# Reading a nanobody interface with an AB hydrolase-1 domain, mutation by mutation

The starting design is a 126-residue nanobody set against a helix and a strand of an AB hydrolase-1 domain-containing protein from leotiomyceta. All structures and affinity calls here are computed, and none has been checked by experiment.

Target sequence: MALKTFPDVSKRIYVSDETSYAYVSIPPAYQGKPTVLLLHGFPSSSWDWRHIIVRLKKAGYGIIAPDLLGYGDSDKPVELEDYAMKRMCRHIVEILDEEGLDKCVGVAHDCNRRI

Starting nanobody: QVQLQESGGGLVQAGGSLRLSCAASGSTSNINIMGWYRQAPGKEREFVAGIYRSGSAYYADSVKGRFTISRDNAKNTVYLQMNSLKPEDTAVYYCAVRLRGTRNLRPREPEAFQYWGQGTQVTVSS

Backbone model:
Amino acid sequence: MALKTFPDVSKRIYVSDETSYAYVSIPPAYQGKPTVLLLHGFPSSSWDWRHIIVRLKKAGYGIIAPDLLGYGDSDKPVELEDYAMKRMCRHIVEILDEEGLDKCVGVAHDCNRRI
Amino acid sequence: QVQLQESGGGLVQAGGSLRLSCAASGSTSNINIMGWYRQAPGKEREFVAGIYRSGSAYYADSVKGRFTISRDNAKNTVYLQMNSLKPEDTAVYYCAVRLRGTRNLRPREPEAFQYWGQGTQVTVSS
């Protein structure tokens, strides 16, 4: 629920196949700090990270925390085929491209996931 | 601030192949997507293909499987390999670039692209 929980630092974009994602986007406080990619478990959303985001921001880290497909403020297609892991990974890469991020530190919570 | 130079257009028989190139110059560090549009006489400009800086590529349904987009980031150049060409592929092909920061715009909409080439003619004879 990126846009509801963090309205001042959240964005919505359309990725290449017109799927819409909402995500928290906080730049690092200074050059040299990495950006952390936070991938929530399910059933969940970027709201799970609400306390960790505050702490990481205080430490000066950049943060990208998307609502994964089917959750939060991102699109919720009804067909199971739309949730193919390869497709969702491609969507995350396109979000990182939009933010100009070639590298980040990935963090996952409470499920099997792949980057 | 970005200049685009297309090349590689021409006349080709149906079933043939052609490769377009487009080199970007000027203030190129912020380019995220390079793409191709086309416009046939009497028709609206239509999206053909786009490619992100990472190499993630996407295509119009009408060219999927026949056309391949690629880019060389060191040269700021995008390529369009067009195979199995049909007469309906006849059009002026335009190179376009999208800078980072164009949020909330759909990636196939021409309004999402800030800079455009002058176009190169592709003619496919039967």

Numbering is sequential along each chain, not by an antibody scheme.

The nanobody's CDR2 lies on the helix, where Ser54 hydrogen-bonds to target Asp97 and Ser56 to target Arg90 and Glu94. Nearby, binder Arg53 forms a salt bridge with target Asp102. Target Glu98 receives a hydrogen bond from Asn32 of CDR1 and a salt bridge from Arg98 of CDR3. The rest of CDR3 follows the target from Lys11 to Glu18.

Each step mutates the best design so far, called the template, and is compared with it.

## Step 1: glycine 101 to isoleucine

Isoleucine at this CDR3 position leaves predicted affinity about the same. The glycine's backbone hydrogen-bonds to target Glu98, whereas isoleucine only grazes that residue, and binder Arg103 leaves target Ile13. These losses carry no evident cost, but the template keeps glycine.

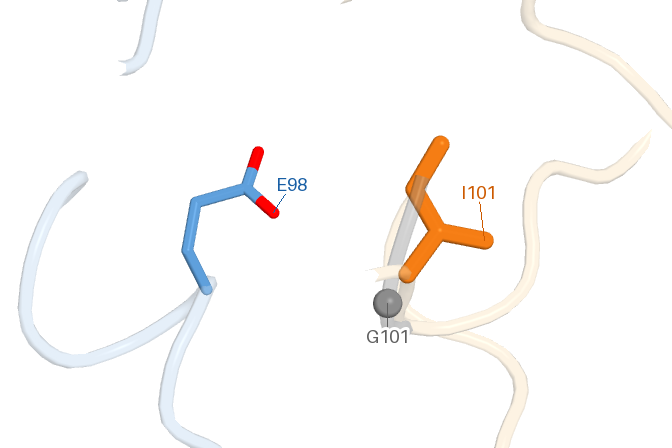
Glycine 101 to isoleucine beside target Glu98, with the old residue in gray, the new in orange and the target in blue. The close-ups each come from a single predicted structure, whose polar contacts are dashed; only those that persist from model to model count as bonds in the text.

## Step 2: glycine 101 to alanine, asparagine 104 to aspartate, arginine 108 to leucine

With these CDR3 mutations, predicted affinity is far lower. In the template, Gly101 bonds to target Glu98, Asn104 brushes target Arg12 and Tyr14, and Arg108 brushes target Ser16 and Glu18. The mutant cannot be placed reliably, so there are no new contacts to interpret. The loop becomes more negative, which may suit this acidic site poorly, but no single mutation can be blamed. All are dropped.

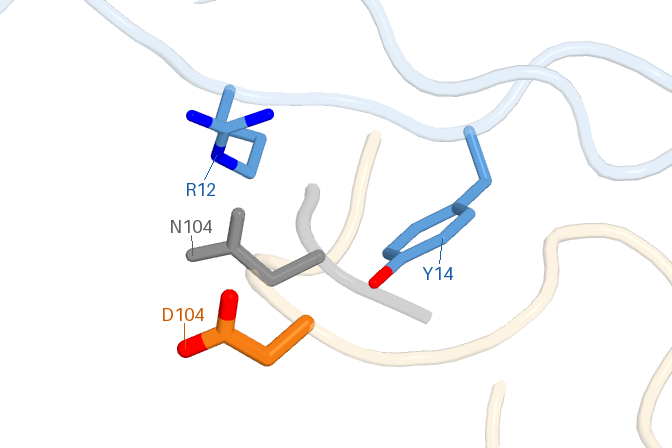
Asparagine 104 to aspartate, with target Arg12 and Tyr14.

## Step 3: leucine 105 to valine

Predicted affinity holds steady with valine. Both side chains merely skim target Tyr14, so shortening this CDR3 residue probably removes little from the interface. Leucine stays.

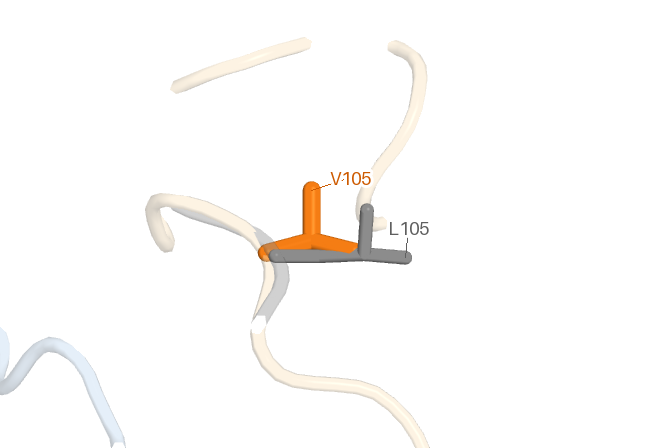
Leucine 105 to valine, with no target residue near enough to show.

## Step 4: arginine 98 to lysine

Lysine at this CDR3 position gives higher predicted affinity. It keeps arginine's salt bridge to target Glu98, and the differences appear elsewhere. Binder Asn32 settles against target Asp97, while binder Asn104 and Arg108 hydrogen-bond to the target backbone at Arg12 and Ser16, respectively. Binder Arg103 leaves target Lys11 and Ile13.

Lysine's smaller charged tip may let the surrounding loops sit better. This design becomes the template.

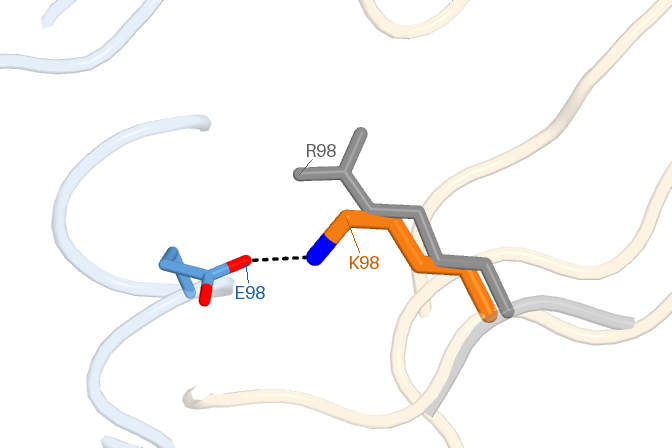
Arginine 98 to lysine, with target Glu98.

## Step 5: arginine 103 to tyrosine

Tyrosine here makes no real difference to predicted affinity. The CDR3 arginine has no lasting contact, while tyrosine lies against target Lys11, Ile13 and Glu98 and hydrogen-bonds to Lys11 and Glu99. Binder Asn104 switches to a backbone-to-backbone bond with target Arg12, and binder Pro107 leaves target Ser16. The contacts don't explain why the richer interface brings no gain, and the template is unchanged.

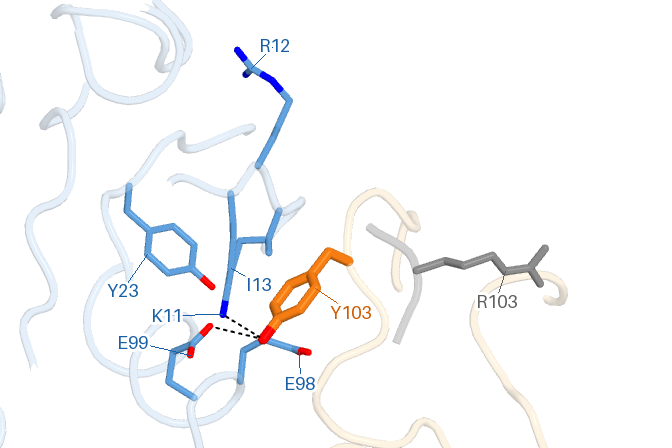
Arginine 103 to tyrosine, the old binder overlaid on the new pose, with target Lys11, Ile13, Glu98 and Glu99.

## Step 6: asparagine 32 to serine, lysine 98 to arginine, glutamate 111 to proline

Together these lower predicted affinity. Serine in CDR1 keeps the hydrogen bond to target Glu98 but loses asparagine's contact with target Asp97. Arginine retains the salt bridge to target Glu98, and neither residue at 111 engages the target.

Binder Asn104 loses its bond to target Arg12, and a new salt bridge from binder Arg100 to target Asp97 does not rescue the design. Undoing step 4 plausibly contributes, though the other mutations may too. The template stands.

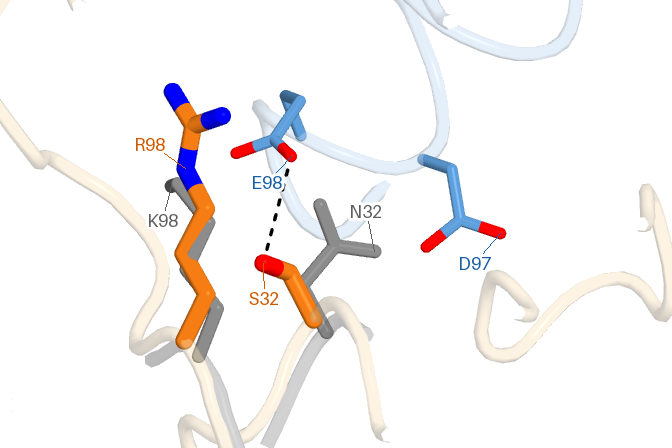
Asparagine 32 to serine and lysine 98 to arginine, with target Asp97 and Glu98.

## Step 7: serine 29 to aspartate

Predicted affinity is essentially unchanged by aspartate. Neither residue at this CDR1 position holds on to the target, which is probably why the added charge is tolerated. Serine is retained.

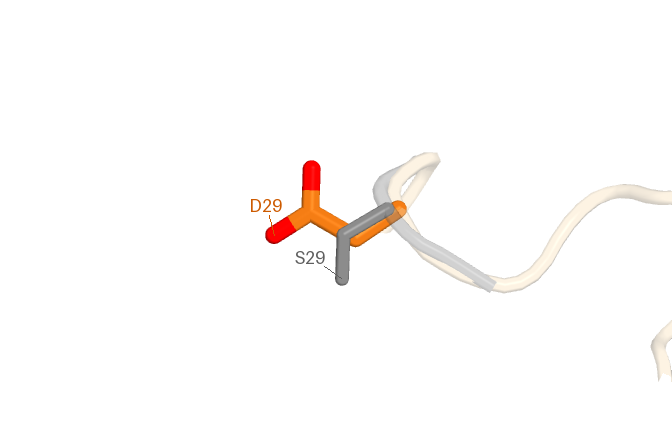
Serine 29 to aspartate, with no target residue in drawing range.

## Step 8: tyrosine 52 to arginine, serine 54 to alanine, arginine 100 to phenylalanine

Predicted affinity is lower for this trio. In CDR2, Arg52 trades tyrosine's contact with target Asp97 for salt bridges to target Glu94 and Glu98. Ala54 keeps a backbone bond to target Asp97 but lacks serine's hydroxyl bond. In CDR3, Phe100 touches target Glu98 but loses target Gly100, and binder Gly101 no longer bonds to target Glu98.

The new salt bridges may not repay the lost hydrogen bonds, although the mutations cannot be separated. None is kept.

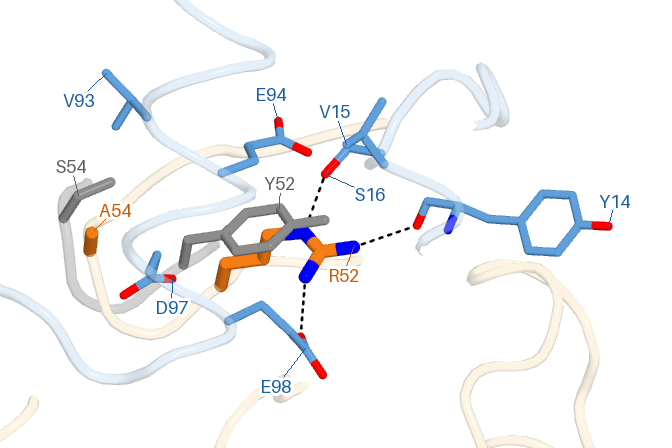
Tyrosine 52 to arginine and serine 54 to alanine, with target Tyr14, Ser16, Glu94, Asp97 and Glu98.

## Step 9: serine 56 to glycine, glycine 101 to phenylalanine, asparagine 104 to alanine

This combination also comes out with lower predicted affinity. Glycine in CDR2 gives up serine's hydrogen bonds to target Arg90 and Glu94. Ala104 touches target Tyr14 but loses asparagine's bond to the backbone of target Arg12. Phe101 preserves the backbone bond to target Glu98 and adds contact with target Glu99. Losing polar links to both helix and strand is a plausible cause, and the template stays.

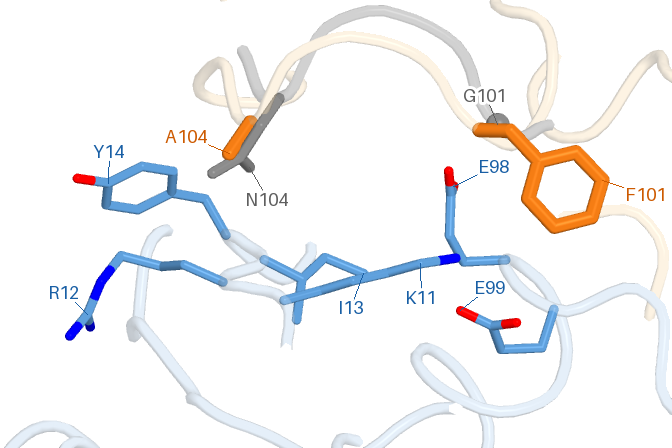
Asparagine 104 to alanine and glycine 101 to phenylalanine, with target Arg12, Tyr14, Glu98 and Glu99.

## Step 10: tyrosine 58 to phenylalanine

Phenylalanine matches the template in predicted affinity. Either CDR2 ring rests against target Ser16, so the hydroxyl appears dispensable. Tyrosine remains.

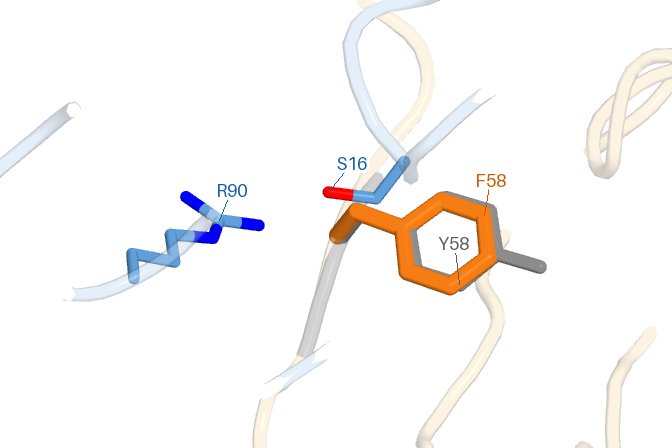
Tyrosine 58 to phenylalanine, with target Ser16 and Arg90.

## Step 11: serine 56 to threonine

Adding this one methyl group lowers predicted affinity. Threonine still touches target Arg90 and Glu94, but serine's hydrogen bonds to them are gone. Nearby, binder Tyr52 loses its bond to target Ser16, and binder Ser54 loses its backbone bond to target Asp97.

The branched side chain probably cannot place its hydroxyl without disturbing CDR2. Glycine lost the same Arg90 and Glu94 bonds in step 9, which fits a need for a small, well-aimed hydroxyl. Serine is kept.

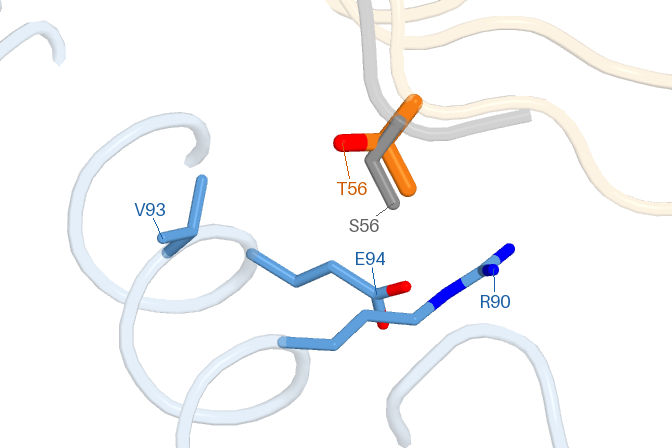
Serine 56 to threonine, with target Arg90, Val93 and Glu94.

## Step 12: asparagine 30 to serine, arginine 100 to methionine, glycine 101 to glutamine

Predicted affinity is higher with this set. Position 30 in CDR1 stays off the interface. Met100 keeps arginine's contact with target Gly100 but not with target Glu98. Gln101 retains glycine's backbone bond to target Glu98, pairs with that residue's own backbone, and hydrogen-bonds to target Glu99. Binder Thr102 also gains a backbone bond to target Glu98.

CDR3 seems better fastened to the end of the helix, though the credit belongs to the set. All three mutations enter the template.

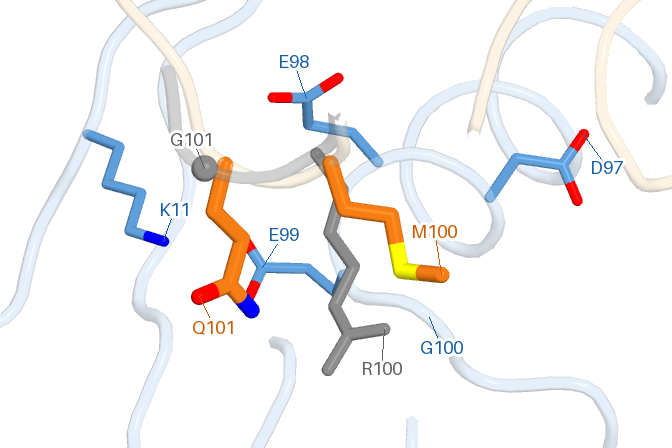
Arginine 100 to methionine and glycine 101 to glutamine, with target Glu98, Glu99 and Gly100.

## Step 13: arginine 103 to tyrosine

On this template, tyrosine raises predicted affinity. It again replaces an unengaged arginine, now nestling against target Lys11, Ile13 and Glu99 and hydrogen-bonding to Glu99. Binder Asn104 pairs backbone to backbone with target Arg12 and releases target Tyr14, while binder Glu109 comes near the like-charged target Glu18.

The same mutation was neutral in step 5, so its value depends on context. Perhaps the altered residues at 100 and 101 position the loop to benefit from a ring spanning strand and helix. Tyrosine joins the template.

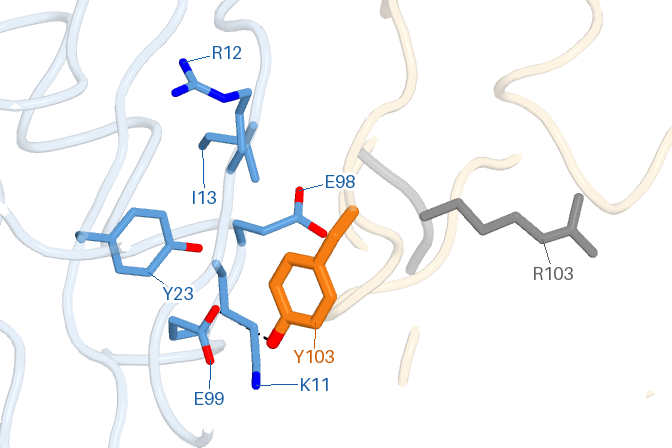
Arginine 103 to tyrosine, the old binder superposed on the new pose, with target Lys11, Arg12, Ile13 and Glu99.

## Step 14: tyrosine 58 to aspartate, glutamine 101 to methionine, tyrosine 103 to valine

Predicted affinity is much lower after these mutations. Asp58 still touches target Ser16 but brings negative charge toward an acidic surface. Met101 loses glutamine's hydrogen bond to target Glu99 and its backbone pairing with target Glu98. Val103 makes none of tyrosine's contacts, and binder Asn104 and Arg108 lose their bonds to the target backbone.

CDR3 appears to loosen along both helix and strand, though each mutation's share is unknown. The set is discarded.

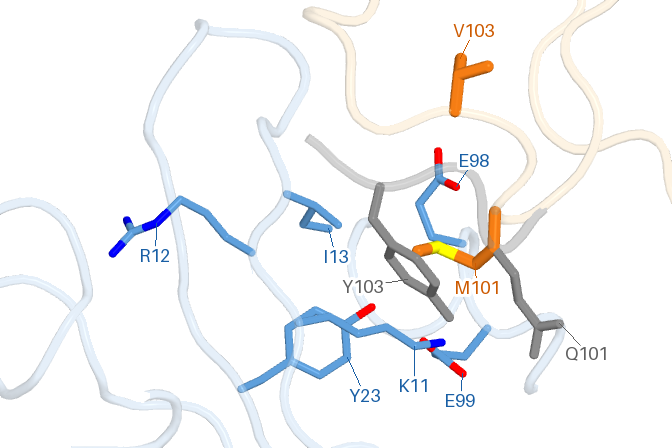
Glutamine 101 to methionine and tyrosine 103 to valine, with target Lys11, Ile13, Glu98 and Glu99.

## Step 15: arginine 53 to histidine

Histidine leaves predicted affinity roughly level. This CDR2 position loses its salt bridge to target Asp102 and its contact with target Gly100, but gains a hydrogen bond to the backbone of target Asp97. The exchange may simply balance out. Arginine stays.

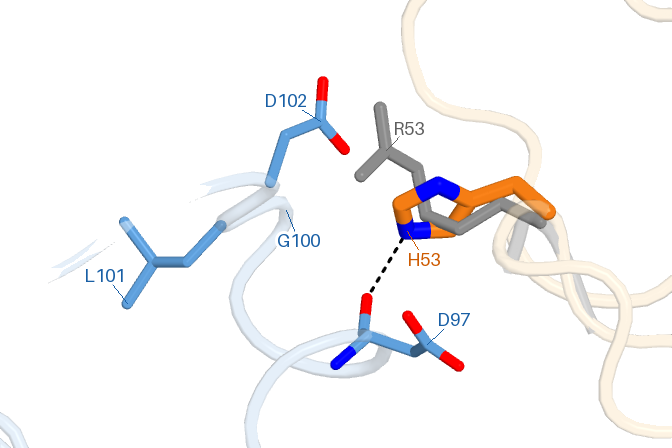
Arginine 53 to histidine, with target Asp97, Gly100 and Asp102.

## Step 16: tyrosine 52 to valine

Predicted affinity hardly moves with valine. It keeps contact with target Glu94 but loses tyrosine's contacts with target Ser16 and Asp97. Neighbors may compensate, since binder Arg53 gains a salt bridge to target Asp97 and binder Pro107 reaches target Ser16 and Glu18. The template keeps tyrosine.

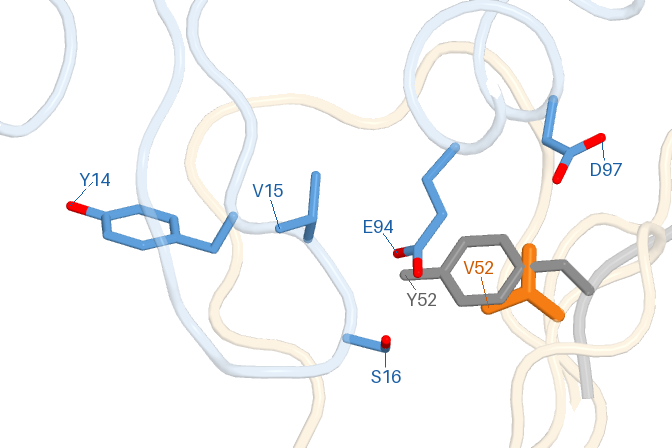
Tyrosine 52 to valine, with target Ser16, Glu94 and Asp97.

## Step 17: threonine 102 to serine

Serine brings no appreciable change in predicted affinity. This CDR3 residue bonds to target Glu98 through its backbone either way, so the methyl probably matters little. Threonine is retained.

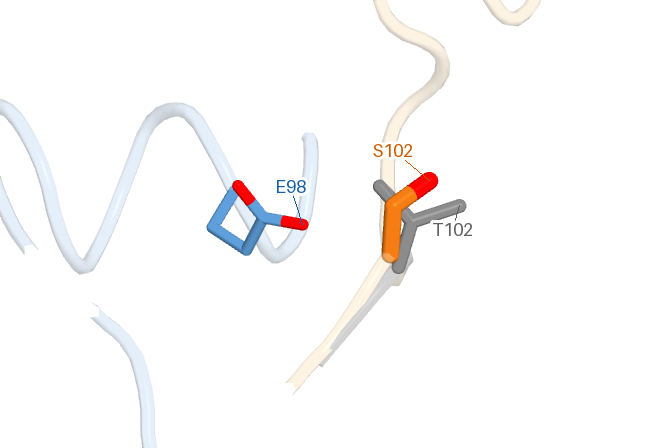
Threonine 102 to serine, with target Glu98.

## The resulting design and what the target wants

The best design is the template from step 13, carrying Ser30, Lys98, Met100, Gln101 and Tyr103. Its interface is modelled with confidence, and its predicted affinity is far higher than at the start.

Final nanobody: QVQLQESGGGLVQAGGSLRLSCAASGSTSSINIMGWYRQAPGKEREFVAGIYRSGSAYYADSVKGRFTISRDNAKNTVYLQMNSLKPEDTAVYYCAVKLMQTYNLRPREPEAFQYWGQGTQVTVSS

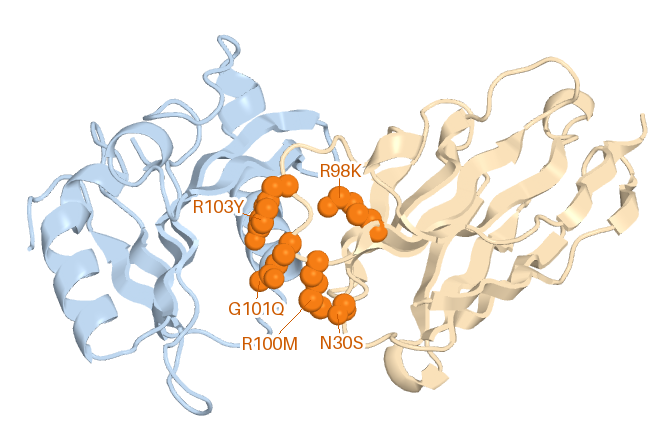
The whole final complex, target in pale blue and binder in pale orange, with side chains that differ from the start as orange spheres.

The predictions favor a binder that hydrogen-bonds along the target's acidic helix while following the neighboring strand. In CDR2, that means serine at 56 for target Arg90 and Glu94 and, less certainly, serine at 54 for target Asp97. Target Glu98 is the hub, best met by lysine at binder 98 with support from Asn32 and the CDR3 backbone.

Further along CDR3, the predictions favor tyrosine at 103 across target Lys11, Ile13 and Glu99, in company with methionine at 100 and a hydrogen-bonding glutamine at 101. Binder Asn104 and Arg108 then hold the target backbone at Arg12 and Ser16.

Binder positions 29, 52, 53, 58, 102 and 105 each tolerate the single substitution tried. The predictions argue against threonine at 56 and against combinations that strip hydrogen bonds from CDR2 or loosen CDR3. Aspartate at 58 or 104 is suspect, although each appears only alongside other mutations. Extra salt bridges are no guarantee of higher predicted affinity, even on this acidic surface.